# Side-chain choices in a minibinder against an AA1-like domain protein

The target is an AA1-like domain-containing protein from Aspergillaceae: MQFTITTVLSLLTASVAASPLQTREANQVTFALSNDQSGAYASVNFHADGTDQYLSSLFAGTSVAADGHVLASSAQLTAFPQTVVCTLKNNGVTIDTLTAQHTYVDLDAYAGSAYPINLDGGVINCWA

The starting design is a 64-residue minibinder: QFEAQSIPDLEEQLKMIERLLEVMAEKLAAGDLSGVSEADYYEALSEYKEVREVFEEKRAAAAQ

This is the structural model for those sequences.
Amino acid sequence: MQFTITTVLSLLTASVAASPLQTREANQVTFALSNDQSGAYASVNFHADGTDQYLSSLFAGTSVAADGHVLASSAQLTAFPQTVVCTLKNNGVTIDTLTAQHTYVDLDAYAGSAYPINLDGGVINCWA
Amino acid sequence: QFEAQSIPDLEEQLKMIERLLEVMAEKLAAGDLSGVSEADYYEALSEYKEVREVFEEKRAAAAQ
């Protein structure tokens, strides 16, 4: 009955190595950039481990970087742990802080337009 | 996963994605592949559906 299961679980104390990093997958973030002027959209995945993620590197080779520059009119988290906190910076200036309560930011160069901004100097840094 | 967002914030996010999808669909229909791919369209559409599902669920709960 119960002891057979417990004995099997005891053998799974060798569970030791197989999944020590399960928490990394639980702390994964998907971050997307959109350009409402061009119709470009791309998303990227990274761990919410407090390291700087450089947007020029993350989005290299995607449609949002097709013009040789990372251009976006909006940004959003599309998958995230509920405890996530992300700081989005451009050229050292904080643009916004994204959380489970605030997963998108309008990046228009002019309020009320779809005019994209250049994020070549952009950095996102997430904790969860 | 979008459950913590308010109904107005979800609505604004949906409007943003709807605008993006319209531009993408127009370019794809015209054969204009500059900066637009079917893969990107379906990914954006998947995001739209997920946000809309939470939005509709949250609105239904608020109506009770």
């Amino acid at each position: 009955m119960q002891f057979t299961i417990t004995t099997v679980l005891s053998l799974l104390t060798a569970s030791v190595a197989a999944s020590p990093l399960q928490t990394r997958e639980a702390n994964q973030v998907t971050f997307a950039l959109s350009n409402d002027q061009s119709g470009a959209y791309a998303s990227v995945n990274f761990h919410a481990d407090g390291t700087d993620q450089y947007l020029s590197s993350l989005f290299a080779g995607t449609s949002v970087a097709a013009d040789g520059h990372v251009l976006a009119s909006s940004a959003q988290l599309t998958a995230f742990p509920q405890t996530v906190v992300c700081t989005l910076k451009n050229n050292g200036v904080t643009i916004d802080t994204l959380t489970a309560q605030h997963t998108y930011v309008d990046l228009d160069a002019y309020a009320g337009s779809a005019y994209p901004i250049n994020l070549d100097g952009g950095v996102i840094n997430c904790w969860a | 996963q979008f459950e913590a967002q308010s109904i107005p914030d979800l609505e604004e996010q949906l409007k943003m994605i709807e605008r993006l999808l319209e531009v993408m669909a127009e370019k794809l229909a015209a054969g204009d592949l500059s900066g637009v791919s079917e893969a990107d369209y379906y990914e954006a559409l998947s995001e739209y559906k997920e946000v809309r599902e939470v939005f509709e669920e949250k609105r239904a709960a608020a109506a009770q």

The site spans several target strands and their adjoining loops. It offers aromatic surfaces at Y41, F80 and Y104, acidic groups at D36, D67 and D106, and small or polar residues such as G39, S43, T78 and T103. The binder covers it with an N-terminal loop, two helices and the loop connecting them.

All structures and outcomes here are computed predictions, and none has been confirmed by experiment. Each trial modifies the parent sequence, meaning the best design so far. Below, residues belong to the binder unless marked as the target's.

## The helices and their connecting loop

Trial 1, M16K/G35M, is predicted to improve binding greatly. In helix 1, M16 lies against target S74 and Y104. Lysine keeps the tyrosine contact and adds salt bridges to target D36 and D106, a sensible match for a ring with acids nearby. In the connecting loop, G35 hardly reaches the target, whereas methionine rests on target S38 and A66. Either change could account for the gain, and both are carried forward.

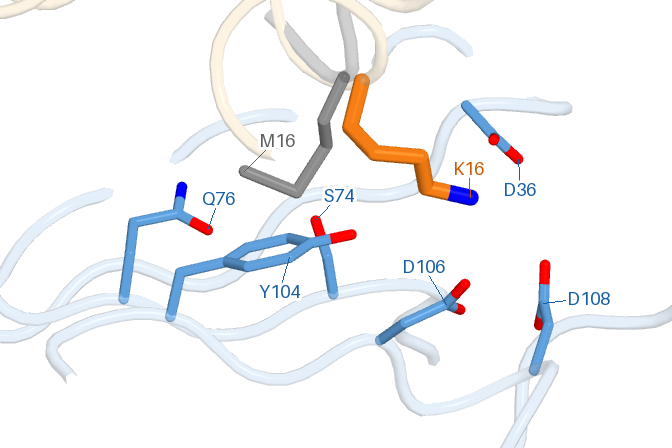
M16K near target D36, Y104 and D106, with the old side chain in gray, the new one in orange and target residues in blue. In every panel, a dashed line is a polar contact in that particular model; a bond that most other predictions lack is treated as absent in the text.

Trial 2, V36N/E47T, is predicted to impair binding severely. V36 sits against target G39, while asparagine hydrogen-bonds to target S63 and the backbone of target G39 and Y41. In helix 2, position 47 touches target T78 either way. The new bonds may not repay the cost of stripping water from an amide, though E47T could also be responsible. The parent sequence stays.

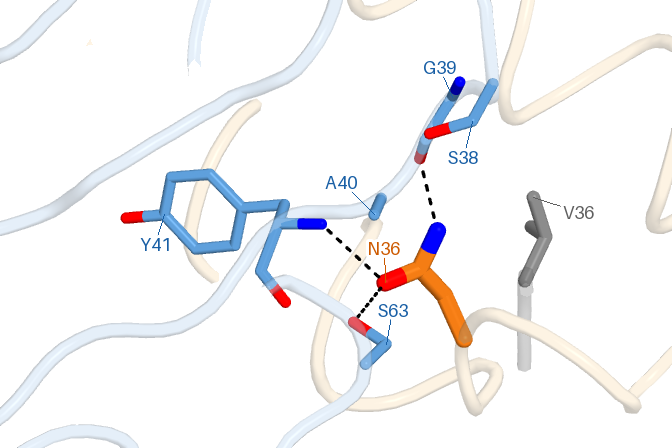
V36N with target G39, A40, Y41 and S63.

In trial 3, Q1V/L20T is predicted to impair binding by a wide margin. Q1 hydrogen-bonds to the backbone of target T78 and F80, which a valine side chain cannot do, and only a contact with target F80 survives. L20 lies across target S34, G39 and Y41, but the shorter threonine meets target D36 and G39 and misses the ring. Both losses are plausible causes, and neither change is kept.

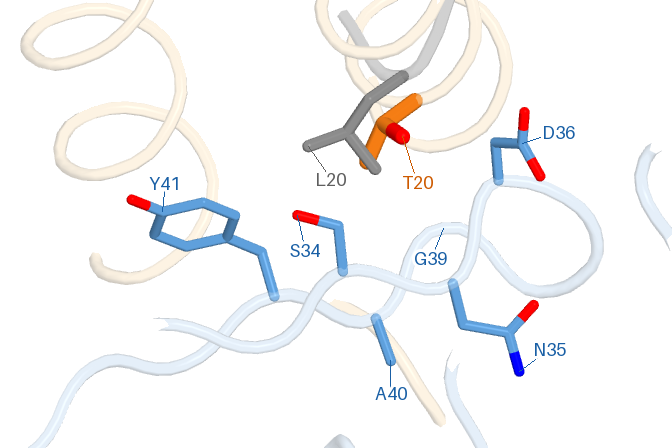
L20T among target S34, D36, G39 and Y41.

## The N-terminal loop and the surface around target Y41

Trial 4 introduces A4N/Q5M, which is predicted to impair binding. N4 keeps alanine's contact with target Q101 and adds a hydrogen bond to target Q82. M5 still lies along target Q101 and T103, but lacks glutamine's hydrogen bonds to that threonine and its backbone. K16 also loses its salt bridge to target D36. The lost polar contacts may outweigh the new one, and the pair is dropped.

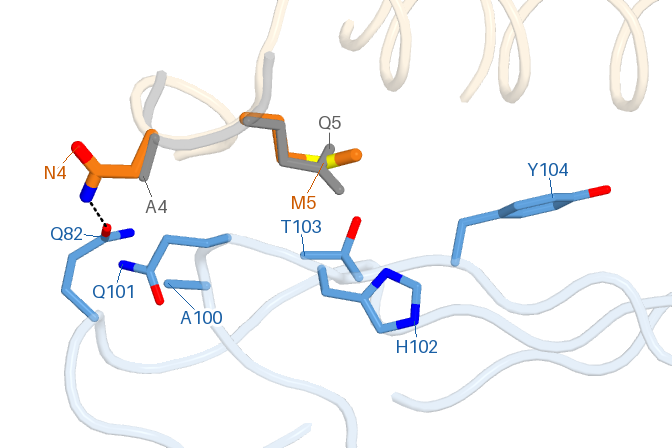
A4N/Q5M beside target Q82, Q101 and T103.

E43F, alone in trial 5, is predicted to impair binding. Both side chains lean on target Y41, but only glutamate hydrogen-bonds to target S43. This suggests that an aromatic neighbor for the tyrosine is no substitute for that bond, and E43 remains.

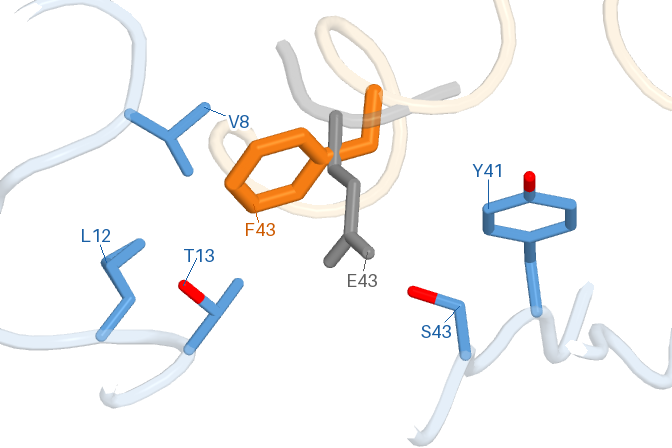
E43F with target Y41 and S43.

For trial 6, A4V/V23A, the prediction is strongly impaired binding. V4 touches target A100 as well as Q101, while Q1 loses its bond to the backbone of target T78. V23 only grazes the target stretch from D36 to G39, and alanine grazes less of it. These modest shifts do not readily explain so large an effect. Both changes are discarded.

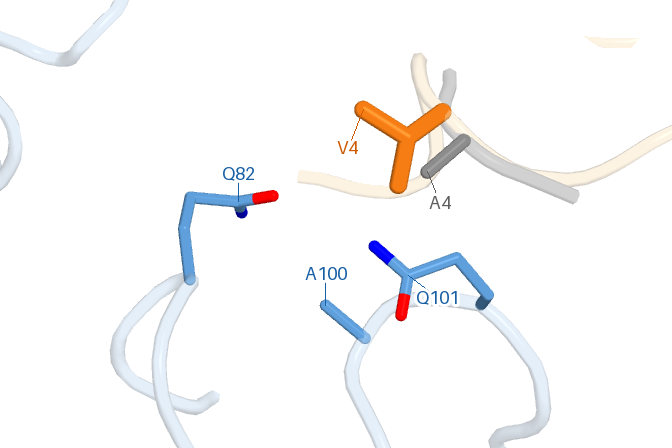
A4V near target Q82, A100 and Q101.

Trial 7, L20Q, is predicted to impair binding. Glutamine keeps the contact with target S34 and hydrogen-bonds to the backbone of target D36, G39 and A40, but gives up leucine's nonpolar fit against target G39 and Y41. This patch appears to prefer a hydrophobic cover to extra hydrogen bonds, so leucine stays.

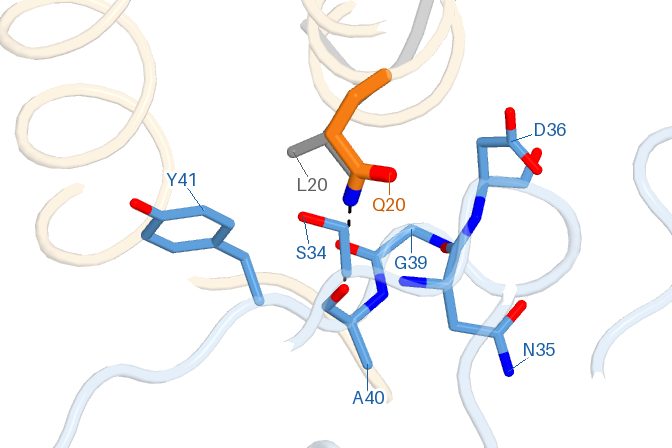
L20Q with target S34, D36, G39, A40 and Y41.

## Around target D67, T78 and G39

In trial 8, M35Y/E47N is predicted to improve binding. Tyrosine retains methionine's contacts with target S38 and A66, extends to target A40 and D67, and hydrogen-bonds to that aspartate. A ring tipped with a hydroxyl seems well suited to small residues bordered by an acid. N47 stays against target T78 and adds a hydrogen bond to target Q76. The two contributions cannot be separated, and both changes enter the parent sequence.

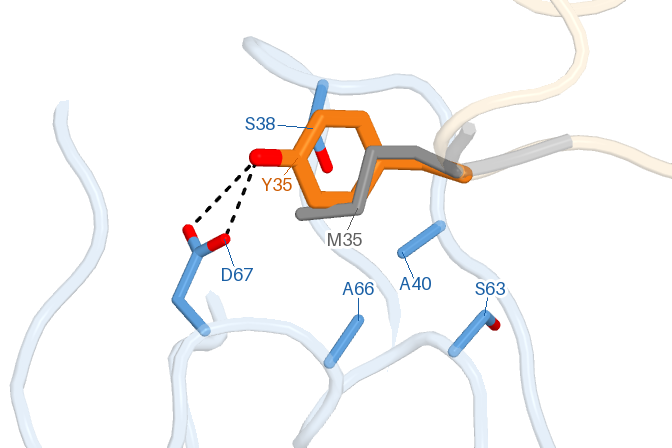
M35Y beside target S38, A40, A66 and D67.

Trial 9 makes A4Y/L20W and is predicted to impair binding drastically. In the parent sequence, A4 fits against target A100 and Q101, and L20 against target S34, G39 and Y41. The variant cannot be placed reliably on the target, so its contacts are unknown. Crowding by one or both large rings is a reasonable guess, and neither is kept.

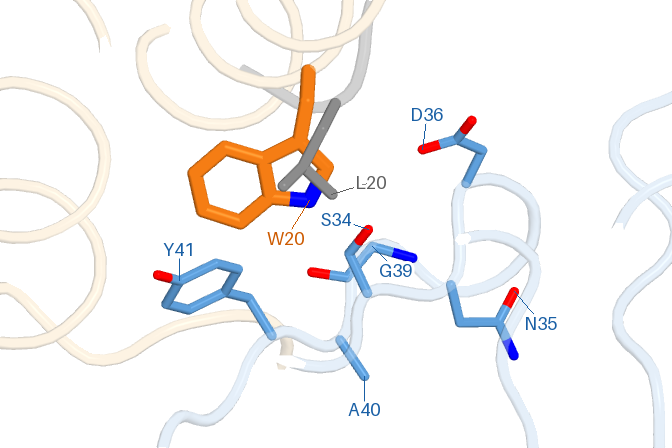
L20W with target S34, G39 and Y41.

## The N-terminal loop and the start of helix 1

F2L/Q5L, in trial 10, is predicted to impair binding. F2 rests on target T78 and F80, whereas leucine merely brushes target Q82. L5 touches target A100 and T103 but cannot supply glutamine's hydrogen bond to the latter. Q1 also loses its hold on target F80, suggesting that the loop's residues position one another. The parent sequence is unchanged.

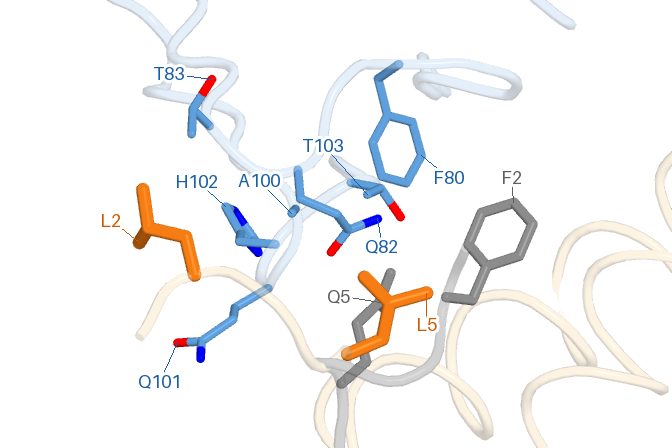
F2L/Q5L near target F80, Q82, A100 and T103.

Trial 11, D9V, is predicted to improve binding. Aspartate only skims target Q101, and valine only skims target Q101 and H102, so direct contact explains little. Nearby, however, Q5 regains a hydrogen bond to the backbone of target T103, and Q13 gains one to the same residue. Valine may help indirectly by altering how the start of helix 1 sits. It is carried forward.

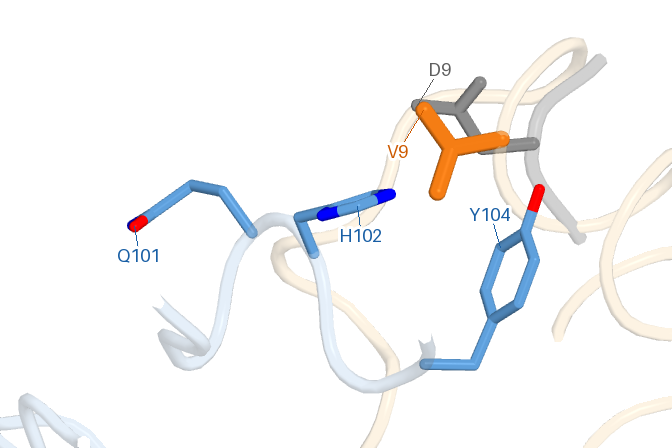
D9V with target Q101, H102 and Y104.

With Q13F, trial 12 is predicted to impair binding. Phenylalanine keeps the contact with target Y104 and reaches target Q76, but forfeits the hydrogen bond to target T103. M24 also comes away from target Y41. As at position 43, a ring seems a poor trade for a polar bond, and Q13 is retained.

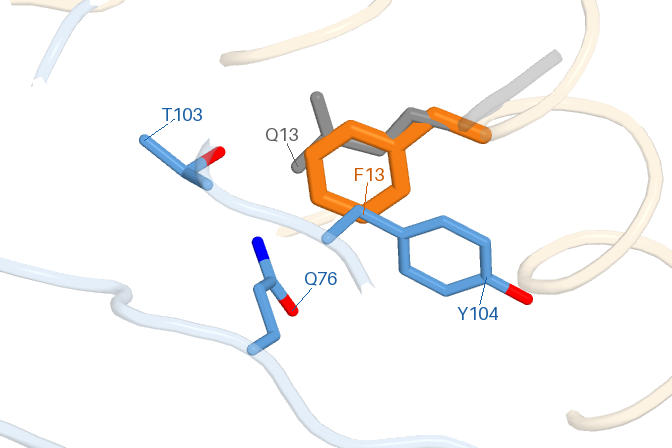
Q13F among target Q76, T103 and Y104.

Trial 13, Q1I, is predicted to impair binding. Glutamine bonds to the backbone of target T78 and F80, and its own backbone bonds to target Q82. Isoleucine finds no lasting contact, and F2 loses target T78, F80 and T103 as well. This single change points to Q1 as an anchor for the tip of the loop, and glutamine stays.

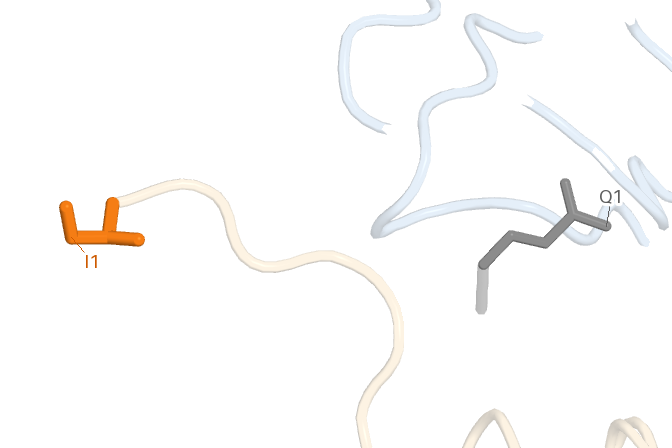
Q1I with the old binder overlaid on the new pose and no target residue near enough to draw.

In trial 14, Q1N/A44Y is predicted to impair binding sharply. Asparagine keeps the amide but is one carbon shorter, and it makes none of glutamine's bonds, only brushing target A100 and Q101. Position 44 touches target Y41 as either residue. Y35 gains contacts, but Q5 and Q13 lose bonds to target T103, and L20 leaves target S34. Lost reach, added bulk or both may shift the binder, and the pair is dropped.

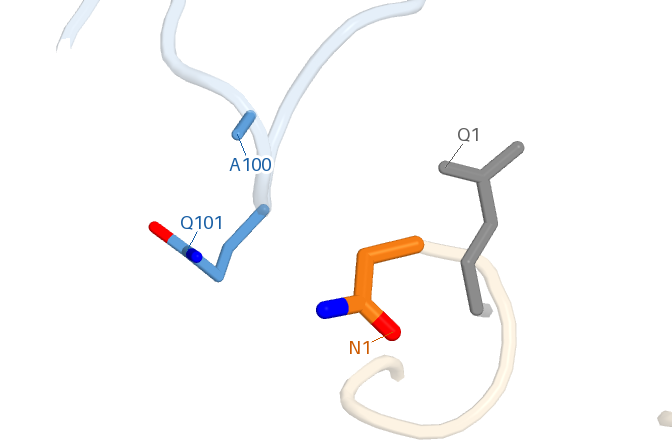
Q1N near target A100 and Q101, with the old binder overlaid on the new pose.

## The connecting loop and helix 2

Trial 15, S34K/N47L, is predicted to leave binding about the same. Binder S34 has no stable partner, while lysine forms a salt bridge with target D67. L47 keeps the contact with target T78 and adds target Q76. Meanwhile Q13 loses its bond to target T103 and M24 leaves target Y41, so gains and losses may cancel. The parent sequence stands.

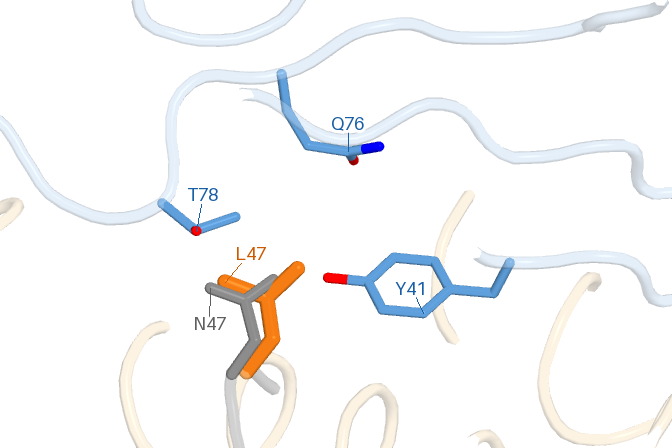
N47L with target Y41, Q76 and T78.

S34K by itself, in trial 16, makes no appreciable difference to predicted binding. The salt bridge to target D67 forms again, perhaps too exposed to water to add much, and the change is not kept. Read with trial 15, this suggests that N47L is also roughly neutral.

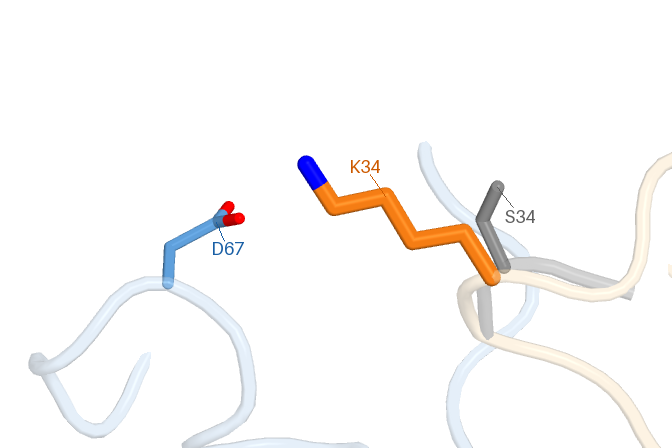
S34K beside target D67.

## The interface as a whole

The best design comes from trial 11 and carries D9V/M16K/G35Y/E47N relative to the start. It is predicted to bind far better than the starting design, with a confidently modelled interface.

Its sequence is: QFEAQSIPVLEEQLKKIERLLEVMAEKLAAGDLSYVSEADYYEALSNYKEVREVFEEKRAAAAQ

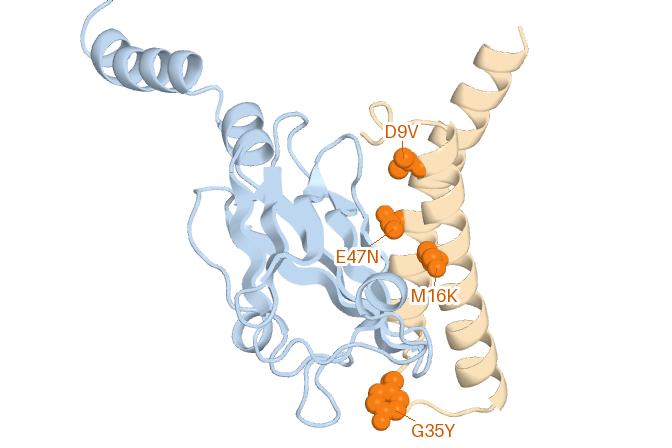
The final complex, with the target in pale blue, the binder in pale orange and side chains that differ from the start as orange spheres.

The predictions favor an N-terminal loop held by Q1 on the backbone of target T78 and F80, with aromatic F2 alongside. They favor glutamines at 5 and 13 for bonding to target T103, and valine over aspartate at 9. Around target Y41, they prefer a medium-sized hydrophobic leucine at 20 and a glutamate at 43 that reaches target S43. Lysine at 16 near target D106 and tyrosine at 35 near target D67 also look favorable, although each arrives with a second change. Position 47 appears to accept asparagine or leucine.

By the same predictions, avoid replacing the hydrogen-bonding side chains at 1, 13 and 43 with hydrophobic ones, or making position 20 polar. Larger residues at 4 and 44, tryptophan at 20, alanine at 23 and asparagine at 36 are suspect, though only from paired changes. An added hydrogen bond or salt bridge does not by itself ensure better predicted binding to this target.